# Shaping a nanobody against an HPt domain protein

The target is an HPt domain-containing protein from Desulfatirhabdium butyrativorans, possibly just one domain of it. The site is mostly helical, with an adjoining loop, and places acidic side chains beside hydrophobic ones.

Target sequence: MDFKTIAGNLGLDEEDIVEVAQLFIQTAPGELEKLAQAQRNMDAKLAAEAAHSIKGSSSTLGLDETAKLAQIVVKQGREKDLEGLKSSLPRLIQELQHTVASLSQQIKDRTG

Starting nanobody: EVQLVESGGGLVQAGGSLRLSCVASGITLKHRLLAWYRQPPGNERDWVATIGRSGTLYADSVKGRFTVSRDNAKNTLYLQMNSLEPEDTATYYCWDFKERIWGQGTLVTVSS

The predicted pose of the binder on its target:
């Protein structure tokens, strides 16, 4: 979904969407590191904290699938559902990586 | 130096109204991407509303009840909150996407 479509769906200017997307991309490596650490250590609290941040920023861009996966991890982390987290953490990490790559390419195409 | 200062919080009965202000210094708010967040007691900050160059976006939980606006002459961001409910109780923060800064927050308490 391109920035023009996201802007139209959300009712914001395309320039505003690009600014939010740039911030998302810039902060994503830190959140990915926290998710990876949570996965390695089975740290439910860290998982919930990182996922909550991702849910918030994904929601502001209308990134429904990313926000949905993030909410699952938030819930499981708060409930200390370690078995659920074993499957949901890798899914969220993969989805976040894909989303960042997609947004980065769109910014490159827009300016390039 | 860039600063955001929230004010207007207080105790209000359910069903009541309140207007929050966020006065900025060191930046000009015209055309700027800004948001309101809130932090309920014991919980993480949740996104409330965003105002961009010409559009606004709201969280589902506040749509139709809250209105974000900007007075460029006063360099002030507003959040008009109507039909307040006890679940709206939180410390409210304004956020500037470009400088990545928060204000100190203003507490809103909604009693039943």
């Amino acid at each position: 979904m391109d920035f023009k479509t996201i802007a139209g769906n959300l009712g914001l200017d395309e320039e505003d969407i690009v600014e939010v997307a740039q911030l998302f991309i810039q902060t994503a490596p830190g959140e990915l590191e926290k998710l990876a650490q949570a996965q390695r250590n089975m740290d439910a609290k860290l998982a919930a904290e990182a996922a909550h941040s991702i849910k918030g920023s994904s929601s502001t861009l209308g990134l429904d699938e990313t926000a949905k996966l993030a909410q699952i991890v938030v819930k499981q982390g708060r409930e200390k559902d370690l078995e659920g987290l074993k499957s949901s953490l890798p899914r969220l990490i993969q989805e976040l990586q894909h989303t960042v790559a997609s947004l980065s390419q769109q910014i490159k195409d827009r300016t390039g | 130096e860039v600063q955001l200062v929230e004010s207007g919080g207080g105790l209000v009965q359910a069903g009541g109204s309140l207007r929050l202000s966020c006065v900025a210094s060191g930046i000009t708010l015209k055309h700027r991407l800004l948001a309101w967040y809130r932090q309920p007691p014991g919980n993480e900050r949740d996104w409330v509303a965003t105002i961009g160059r010409s559009g606004t976006l709201y969280a589902d939980s506040v749509k139709g009840r809250f209105t974000v606006s900007r007075d460029n002459a006063k360099n002030t961001l507003y959040l008009q909150m109507n039909s307040l409910e006890p679940e709206d109780t939180a410390t409210y923060y304004c956020w500037d996407f470009k400088e990545r800064i928060w204000g100190q927050g203003t507490l809103v308490t909604v009693s039943s």

All structures and outcomes here come from a prediction model and its assessment of the interface, not from measurement. Numbering is sequential along each chain and follows no antibody scheme. Each trial makes swaps in the reference, the best nanobody so far. Swapped residues are always the binder's, and their contact partners are the target's.

## The acidic patch and the neighboring loop

What do L33->N and G55->F do to the starting design? L33, in CDR1, rests against target D16 and E19, while G55, in CDR2, grazes G11 and L12. Predicted affinity falls sharply. No reliable pose emerges, though phenylalanine may be too bulky beside the target loop.

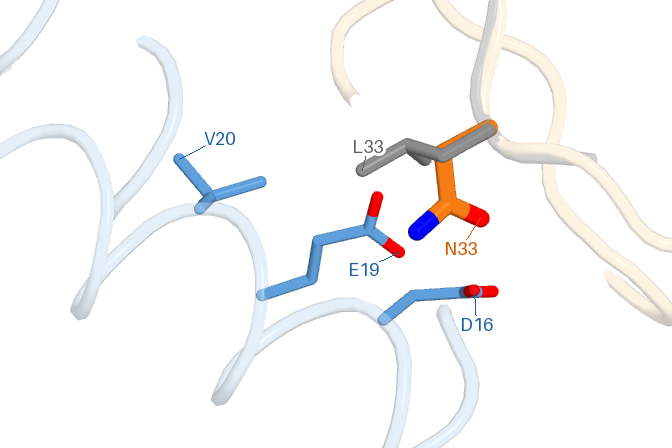
L33->N near target D16, E19 and V20 on the earlier pose, with the old side chain gray, the new orange and the target blue. These views use one predicted model apiece and draw its polar contacts as dashes; the discussion ignores those that don't recur across predictions.

How do T56->F, L57->Y and R100->V fare? In CDR2, T56 skims target L10, G11 and L12, and L57 leans on L10; in CDR3, R100 contacts L23 and hydrogen-bonds to Q26. The variant scores far below the reference. Its placement is uncertain, but valine's side chain cannot supply that hydrogen bond.

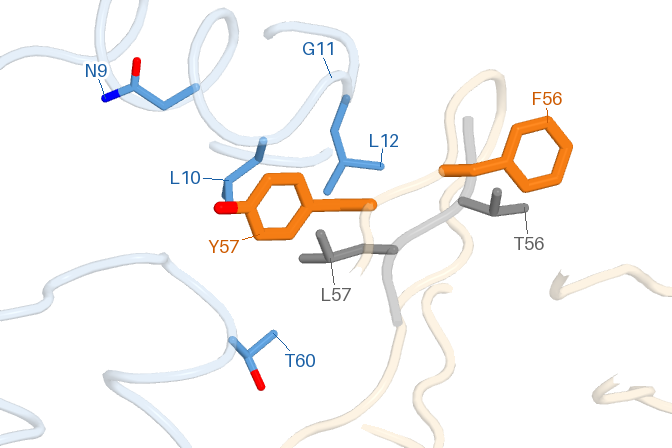
L57->Y and T56->F beside target N9 through L12 and T60.

What follows from G52->L with F97->Y? G52, in CDR2, lightly touches target L12 and D16, and F97, in CDR3, lies against V20 and L23. The modelled interaction gets much weaker. Without a dependable pose, crowding by the new leucine is only a possibility.

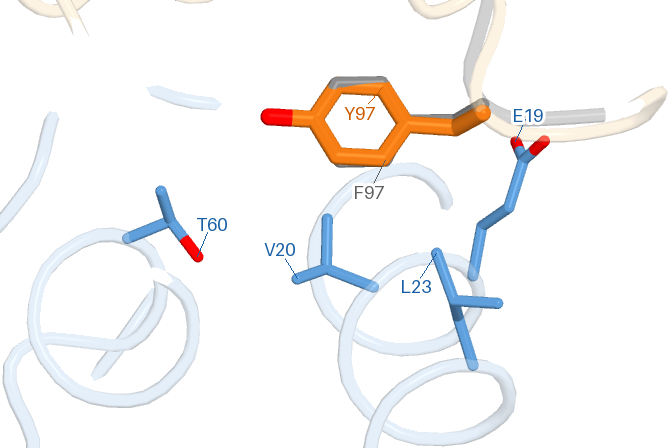
F97->Y on the earlier pose, near target E19, V20, L23 and T60.

What about two methionines, L33->M and L57->M? The first leucine meets target D16 and E19, the second L10. This design underperforms in silico. No trustworthy contacts explain why, although flexible methionines may cost more to hold in place.

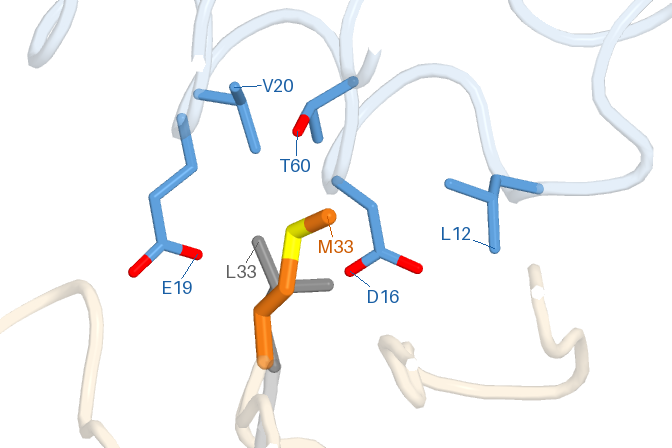
L33->M among target L12, D16, E19, V20 and T60.

Does trimming CDR2 with S54->G and T56->S matter? S54 hydrogen-bonds to target D13, and T56 brushes L10 through L12. Predicted affinity falls, so the starting design remains the reference. The pose is unresolved, but glycine removes the serine hydroxyl and may loosen the loop.

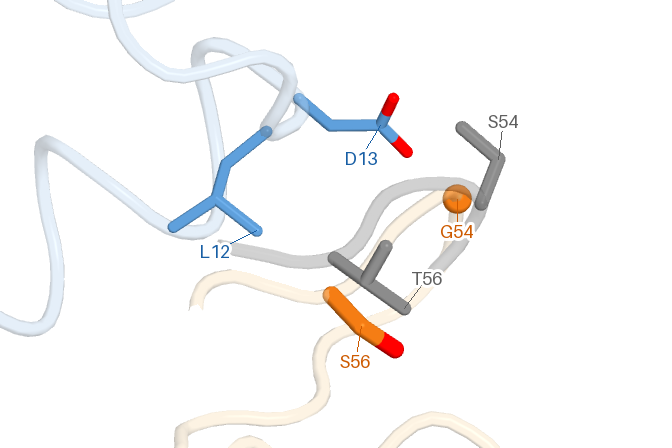
T56->S and S54->G beside target L12 and D13.

What happens with R53->H and F97->P? R53, in CDR2, forms salt bridges with target E15 and D16 and a backbone hydrogen bond to D16, while F97 covers V20 and L23. The pair outperforms the reference in silico and is carried forward.

The pose shifts: H53 lies against G11 and bonds backbone to backbone with L10, and P97 retains V20. Binder L33 leaves D16 for L10 and L12, binder Y37 gains a hydrogen bond to the backbone of target G56, and binder S54 loses its bond to D13. The gain may come from this overall reseating, and neither swap can be credited alone.

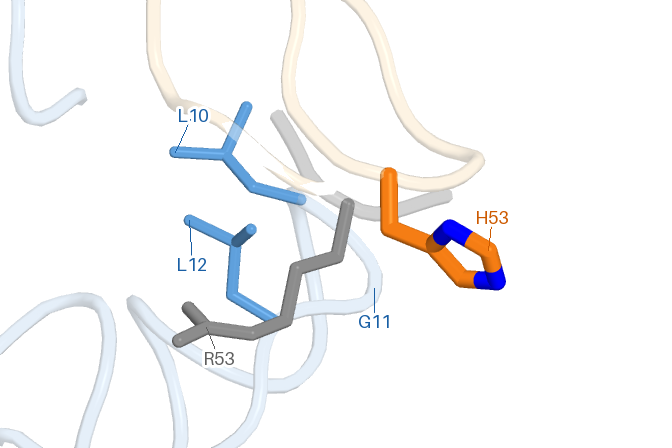
R53->H by target L10, G11 and L12, with the old binder laid onto the new pose.

## Around target L10 and the helical face

How does this reference respond to G52->R, T56->D and R100->T? G52 just reaches target L10 and L12, T56 just reaches N9 and L10, and R100 still engages L23 and Q26. Predicted affinity drops steeply, with no credible pose. New charges near the target's leucines, or shorter reach toward Q26, could be responsible.

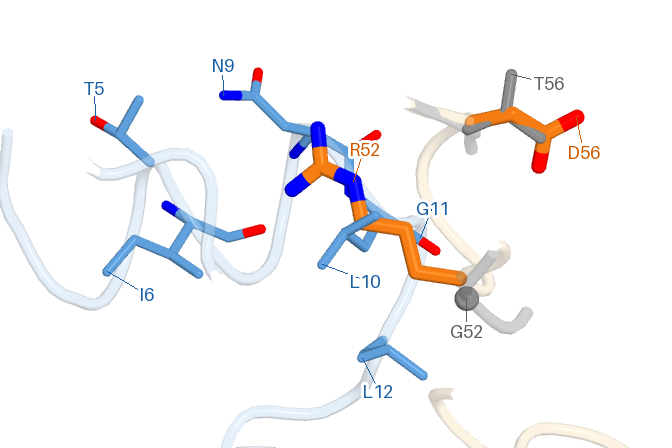
G52->R and T56->D on the earlier pose, near target T5, I6 and N9 through L12.

Where do I51->M, G55->L and P97->I lead? I51, in CDR2, grazes target L10, G55 shares a backbone hydrogen bond with it, and P97 sits against V20. The result scores far below the reference. Its geometry is unsettled, but leucine may resist a backbone turn that glycine allows.

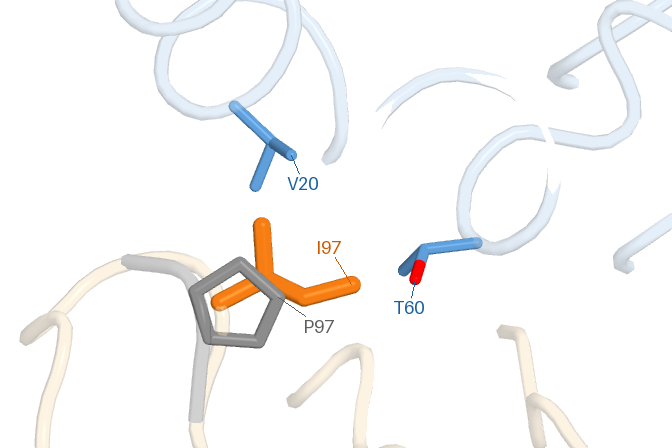
P97->I on the earlier pose, beside target V20 and T60.

What is the effect of H31->Y, T50->L and R100->I? H31, in CDR1, skims target L12 and D16. T50, in CDR2, contacts L10 and T60 and hydrogen-bonds to the T60 backbone, while R100 holds L23 and Q26. The modelled interaction weakens greatly. No clear pose results, though losing two hydrogen-bonding side chains to hydrocarbons is a plausible cost.

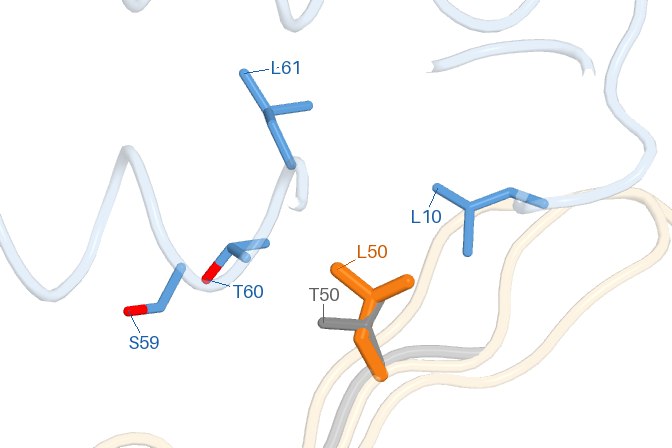
T50->L on the earlier pose, with target L10, S59, T60 and L61.

And T50->P, G52->Y and K98->R? T50 meets target L10 and T60, G52 brushes L10 and L12, and K98, in CDR3, forms a salt bridge with E19. The variant underperforms heavily in silico and cannot be placed reliably. Arginine keeps the charge, so distortion of CDR2 seems the likelier cause.

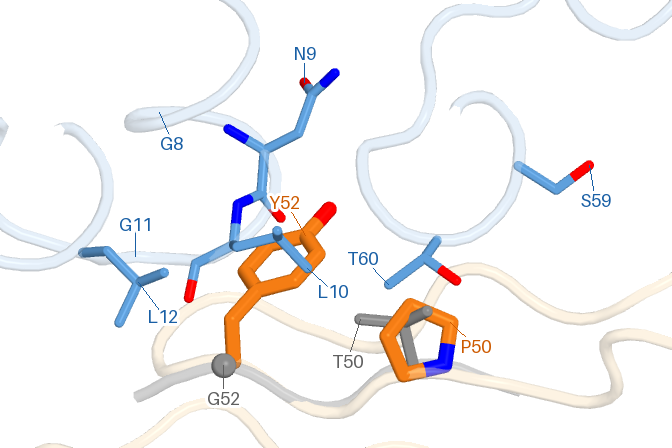
T50->P and G52->Y on the earlier pose, near target G8 through L12, S59 and T60.

What comes of pairing G55->A with L57->F? Both old residues engage target L10, G55 through its backbone and L57 through packing. Predicted affinity falls a long way. No dependable contacts show why, but even a methyl group might disturb the turn at position 55.

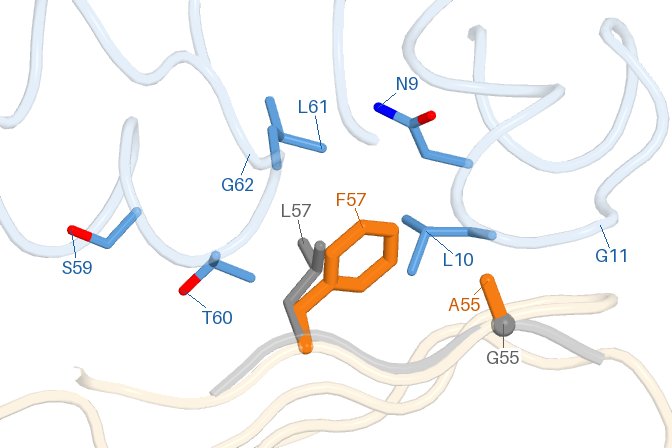
L57->F and G55->A on the earlier pose, by target N9 through G11 and S59 through G62.

How do L33->I, L57->S and K98->H play out? L33 nestles against target L10 and L12, L57 touches L10, and K98 pairs with the charge of E19. The design scores far below the reference.

In a shifted pose, I33 meets D16, E19 and V20; S57 contacts L10 and L12 and bonds to the L10 backbone; and H98 hydrogen-bonds to E19 and reaches L23. These gains may not repay the lost salt bridge and the lost bonds from binder T50 and H53 to the backbone of target T60 and L10.

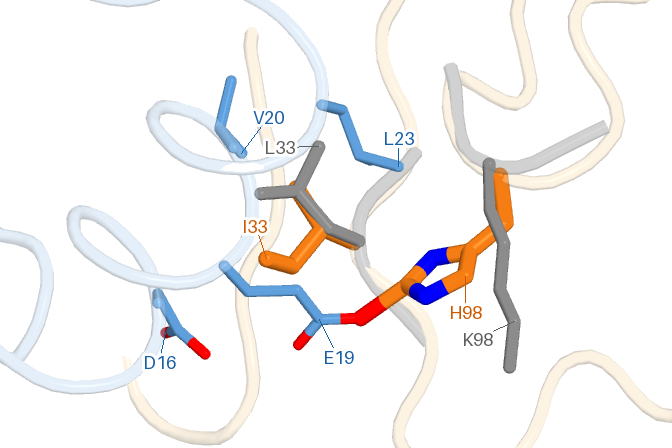
L33->I and K98->H near target D16, E19, V20 and L23, with the old binder laid onto the new pose.

What if G55->D accompanies L57->M? G55 bonds to the backbone of target L10, and L57 presses on the same residue. The modelled interaction becomes much weaker. The pose is doubtful, but this again fits a need for glycine at position 55.

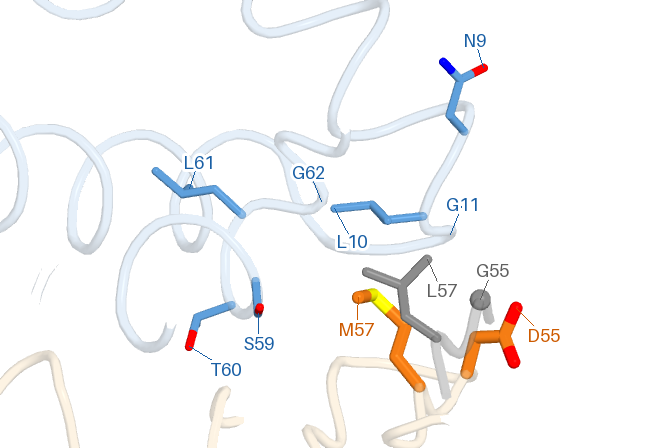
L57->M and G55->D beside target N9 through G11 and S59 through G62.

Do G52->V and S54->M change the picture? G52 sits at the fringe of target L10 and L12, and S54 makes a backbone hydrogen bond with L10. The pair substantially underperforms in silico and yields no firm pose. Larger side chains may keep CDR2 from approaching the target closely.

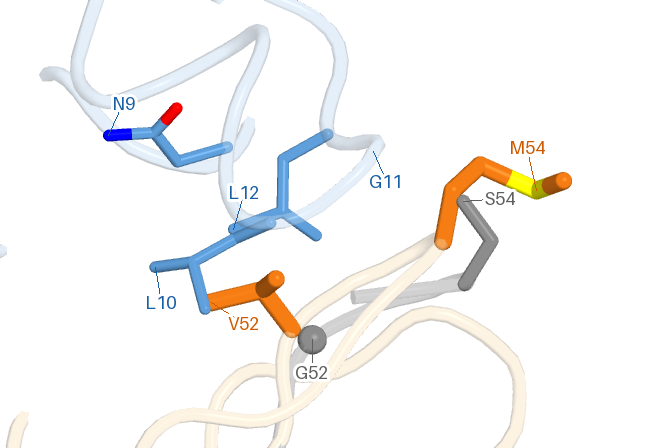
S54->M and G52->V on the earlier pose, next to target N9 through L12.

## The hydrophobic patches and their acidic neighbors

What do two aromatics, L57->F and P97->Y, bring? L57 contacts target L10, and P97 contacts V20. Predicted affinity rises, and this design becomes the reference.

The pose moves, with F57 spanning L10 and L12 and Y97 covering E19, V20 and L23. Binder L33 returns to D16 and E19, and binder H53 gains a backbone hydrogen bond to D16. The rings probably cover the hydrophobic patches more fully. Each has already appeared in a lower-scoring design alongside a swap of G52 or G55, which suggests that context matters.

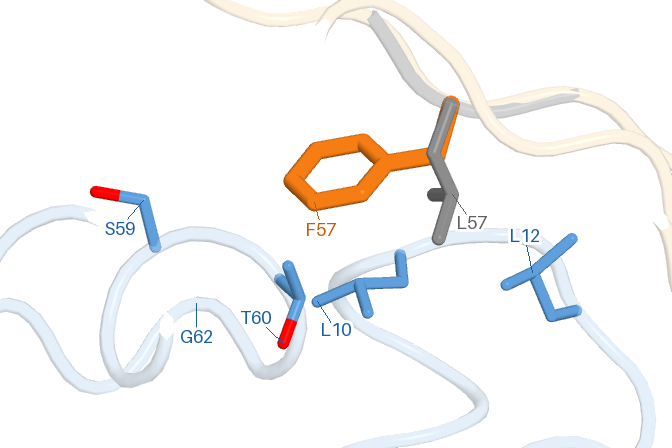
L57->F near target L10, L12, S59, T60 and G62, with the old binder laid onto the new pose.

How do the charged swaps L33->R and Y97->E compare? L33 rests on target D16 and E19, and Y97 on E19, V20 and L23. The variant scores far below the reference, with no convincing pose. Arginine looks complementary to the acids but may not fit, while glutamate gives up the ring and could repel E19.

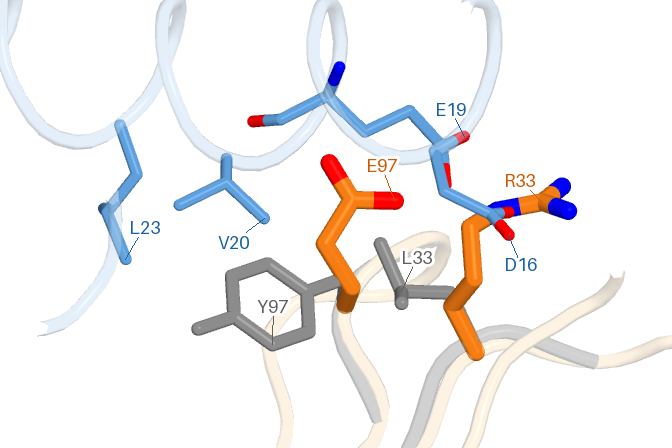
L33->R and Y97->E on the earlier pose, facing target D16, E19, V20 and L23.

What results from L33->T, H53->R and R100->K? L33 abuts target D16 and E19, H53 has a backbone hydrogen bond to D16, and R100 touches L23 and bonds to Q26. The modelled interaction gets stronger, and all three swaps join the reference.

T33 keeps the packing and hydrogen-bonds to both D16 and E19. The restored R53 retains the backbone bond and forms salt bridges with E15, D16 and E19, while K100 keeps Q26 but gives up L23. Better pairing with the acidic patch is the likely reason, though no swap is tested alone.

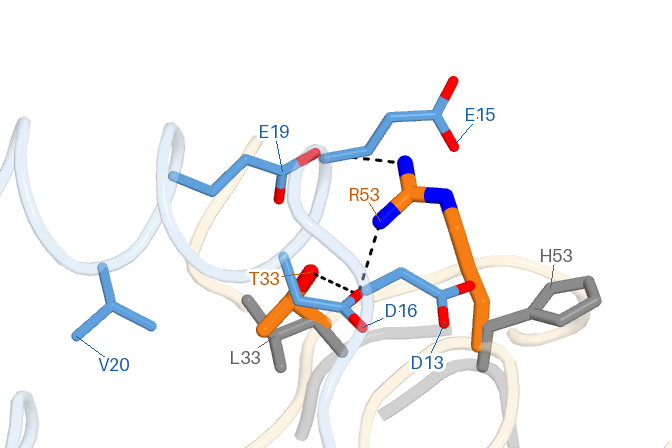
H53->R and L33->T with target D13, E15, D16, E19 and V20.

What do the aliphatic swaps F57->I and Y97->L do? F57 lies across target L10 and L12, and Y97 across E19, V20 and L23. Predicted affinity falls sharply. The new contacts are uncertain, but smaller side chains may leave these patches less well covered.

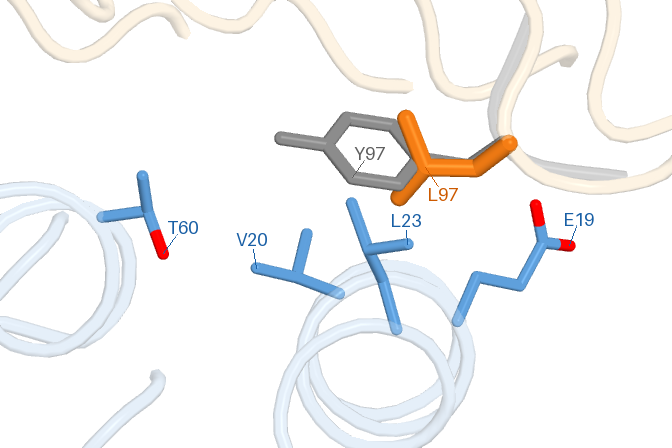
Y97->L on the earlier pose, near target E19, V20, L23 and T60.

How does CDR2 take T50->M, G52->N and T56->V? All three old residues lightly touch target L12, with G52 also near D16 and T56 near L10 and G11. The variant underperforms by a wide margin in silico and has no reliable pose. Such faint contacts do not explain the loss, which may reflect altered loop shape.

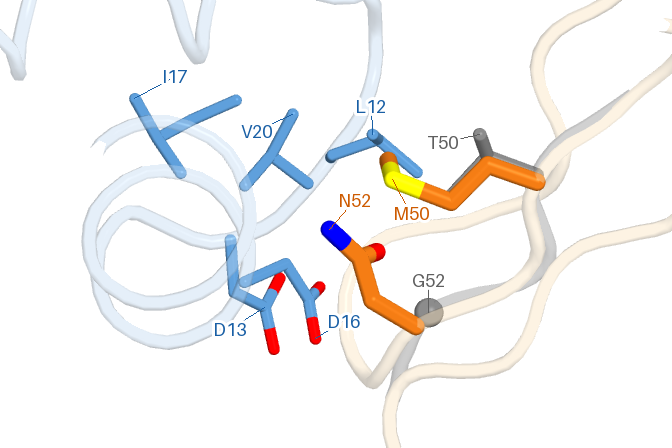
T50->M and G52->N on the earlier pose, by target L12, D13, D16, I17 and V20.

## The whole interface

The best design overall carries L33->T, L57->F, F97->Y and R100->K, and its predicted interaction is far stronger than the starting design's.

Final nanobody: EVQLVESGGGLVQAGGSLRLSCVASGITLKHRTLAWYRQPPGNERDWVATIGRSGTFYADSVKGRFTVSRDNAKNTLYLQMNSLEPEDTATYYCWDYKEKIWGQGTLVTVSS

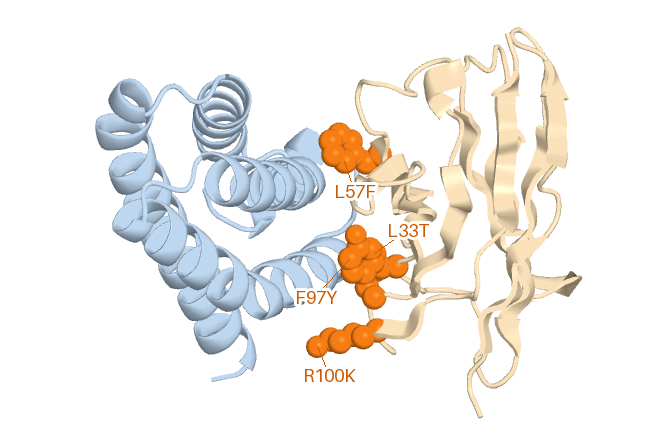
The final complex, with the target pale blue, the binder pale orange and side chains that differ from the start as orange spheres.

The predictions favor polar partners for the target's acids. A small hydrogen-bonding threonine at binder position 33 meets D16 and E19, arginine at 53 pairs with E15, D16 and E19, and serine at 54 bonds to D13. For the hydrophobic patches they favor rings: phenylalanine at 57 over L10 and L12, and tyrosine at 97 over V20 and L23. A long hydrogen-bond donor, lysine or arginine, suits position 100 opposite Q26. Unchanged binder residues complete the surface, with W95 on target L23, W47 on target S59 and T60, and E44 and D46 at target H52.

The predictions also favor keeping binder G52, G55, T50 and T56, since every design replacing one scores lower. They argue against short branched side chains at 100, an acid at 97, and trading both rings for aliphatic groups. Because every trial combines swaps, these preferences are inferences from combinations.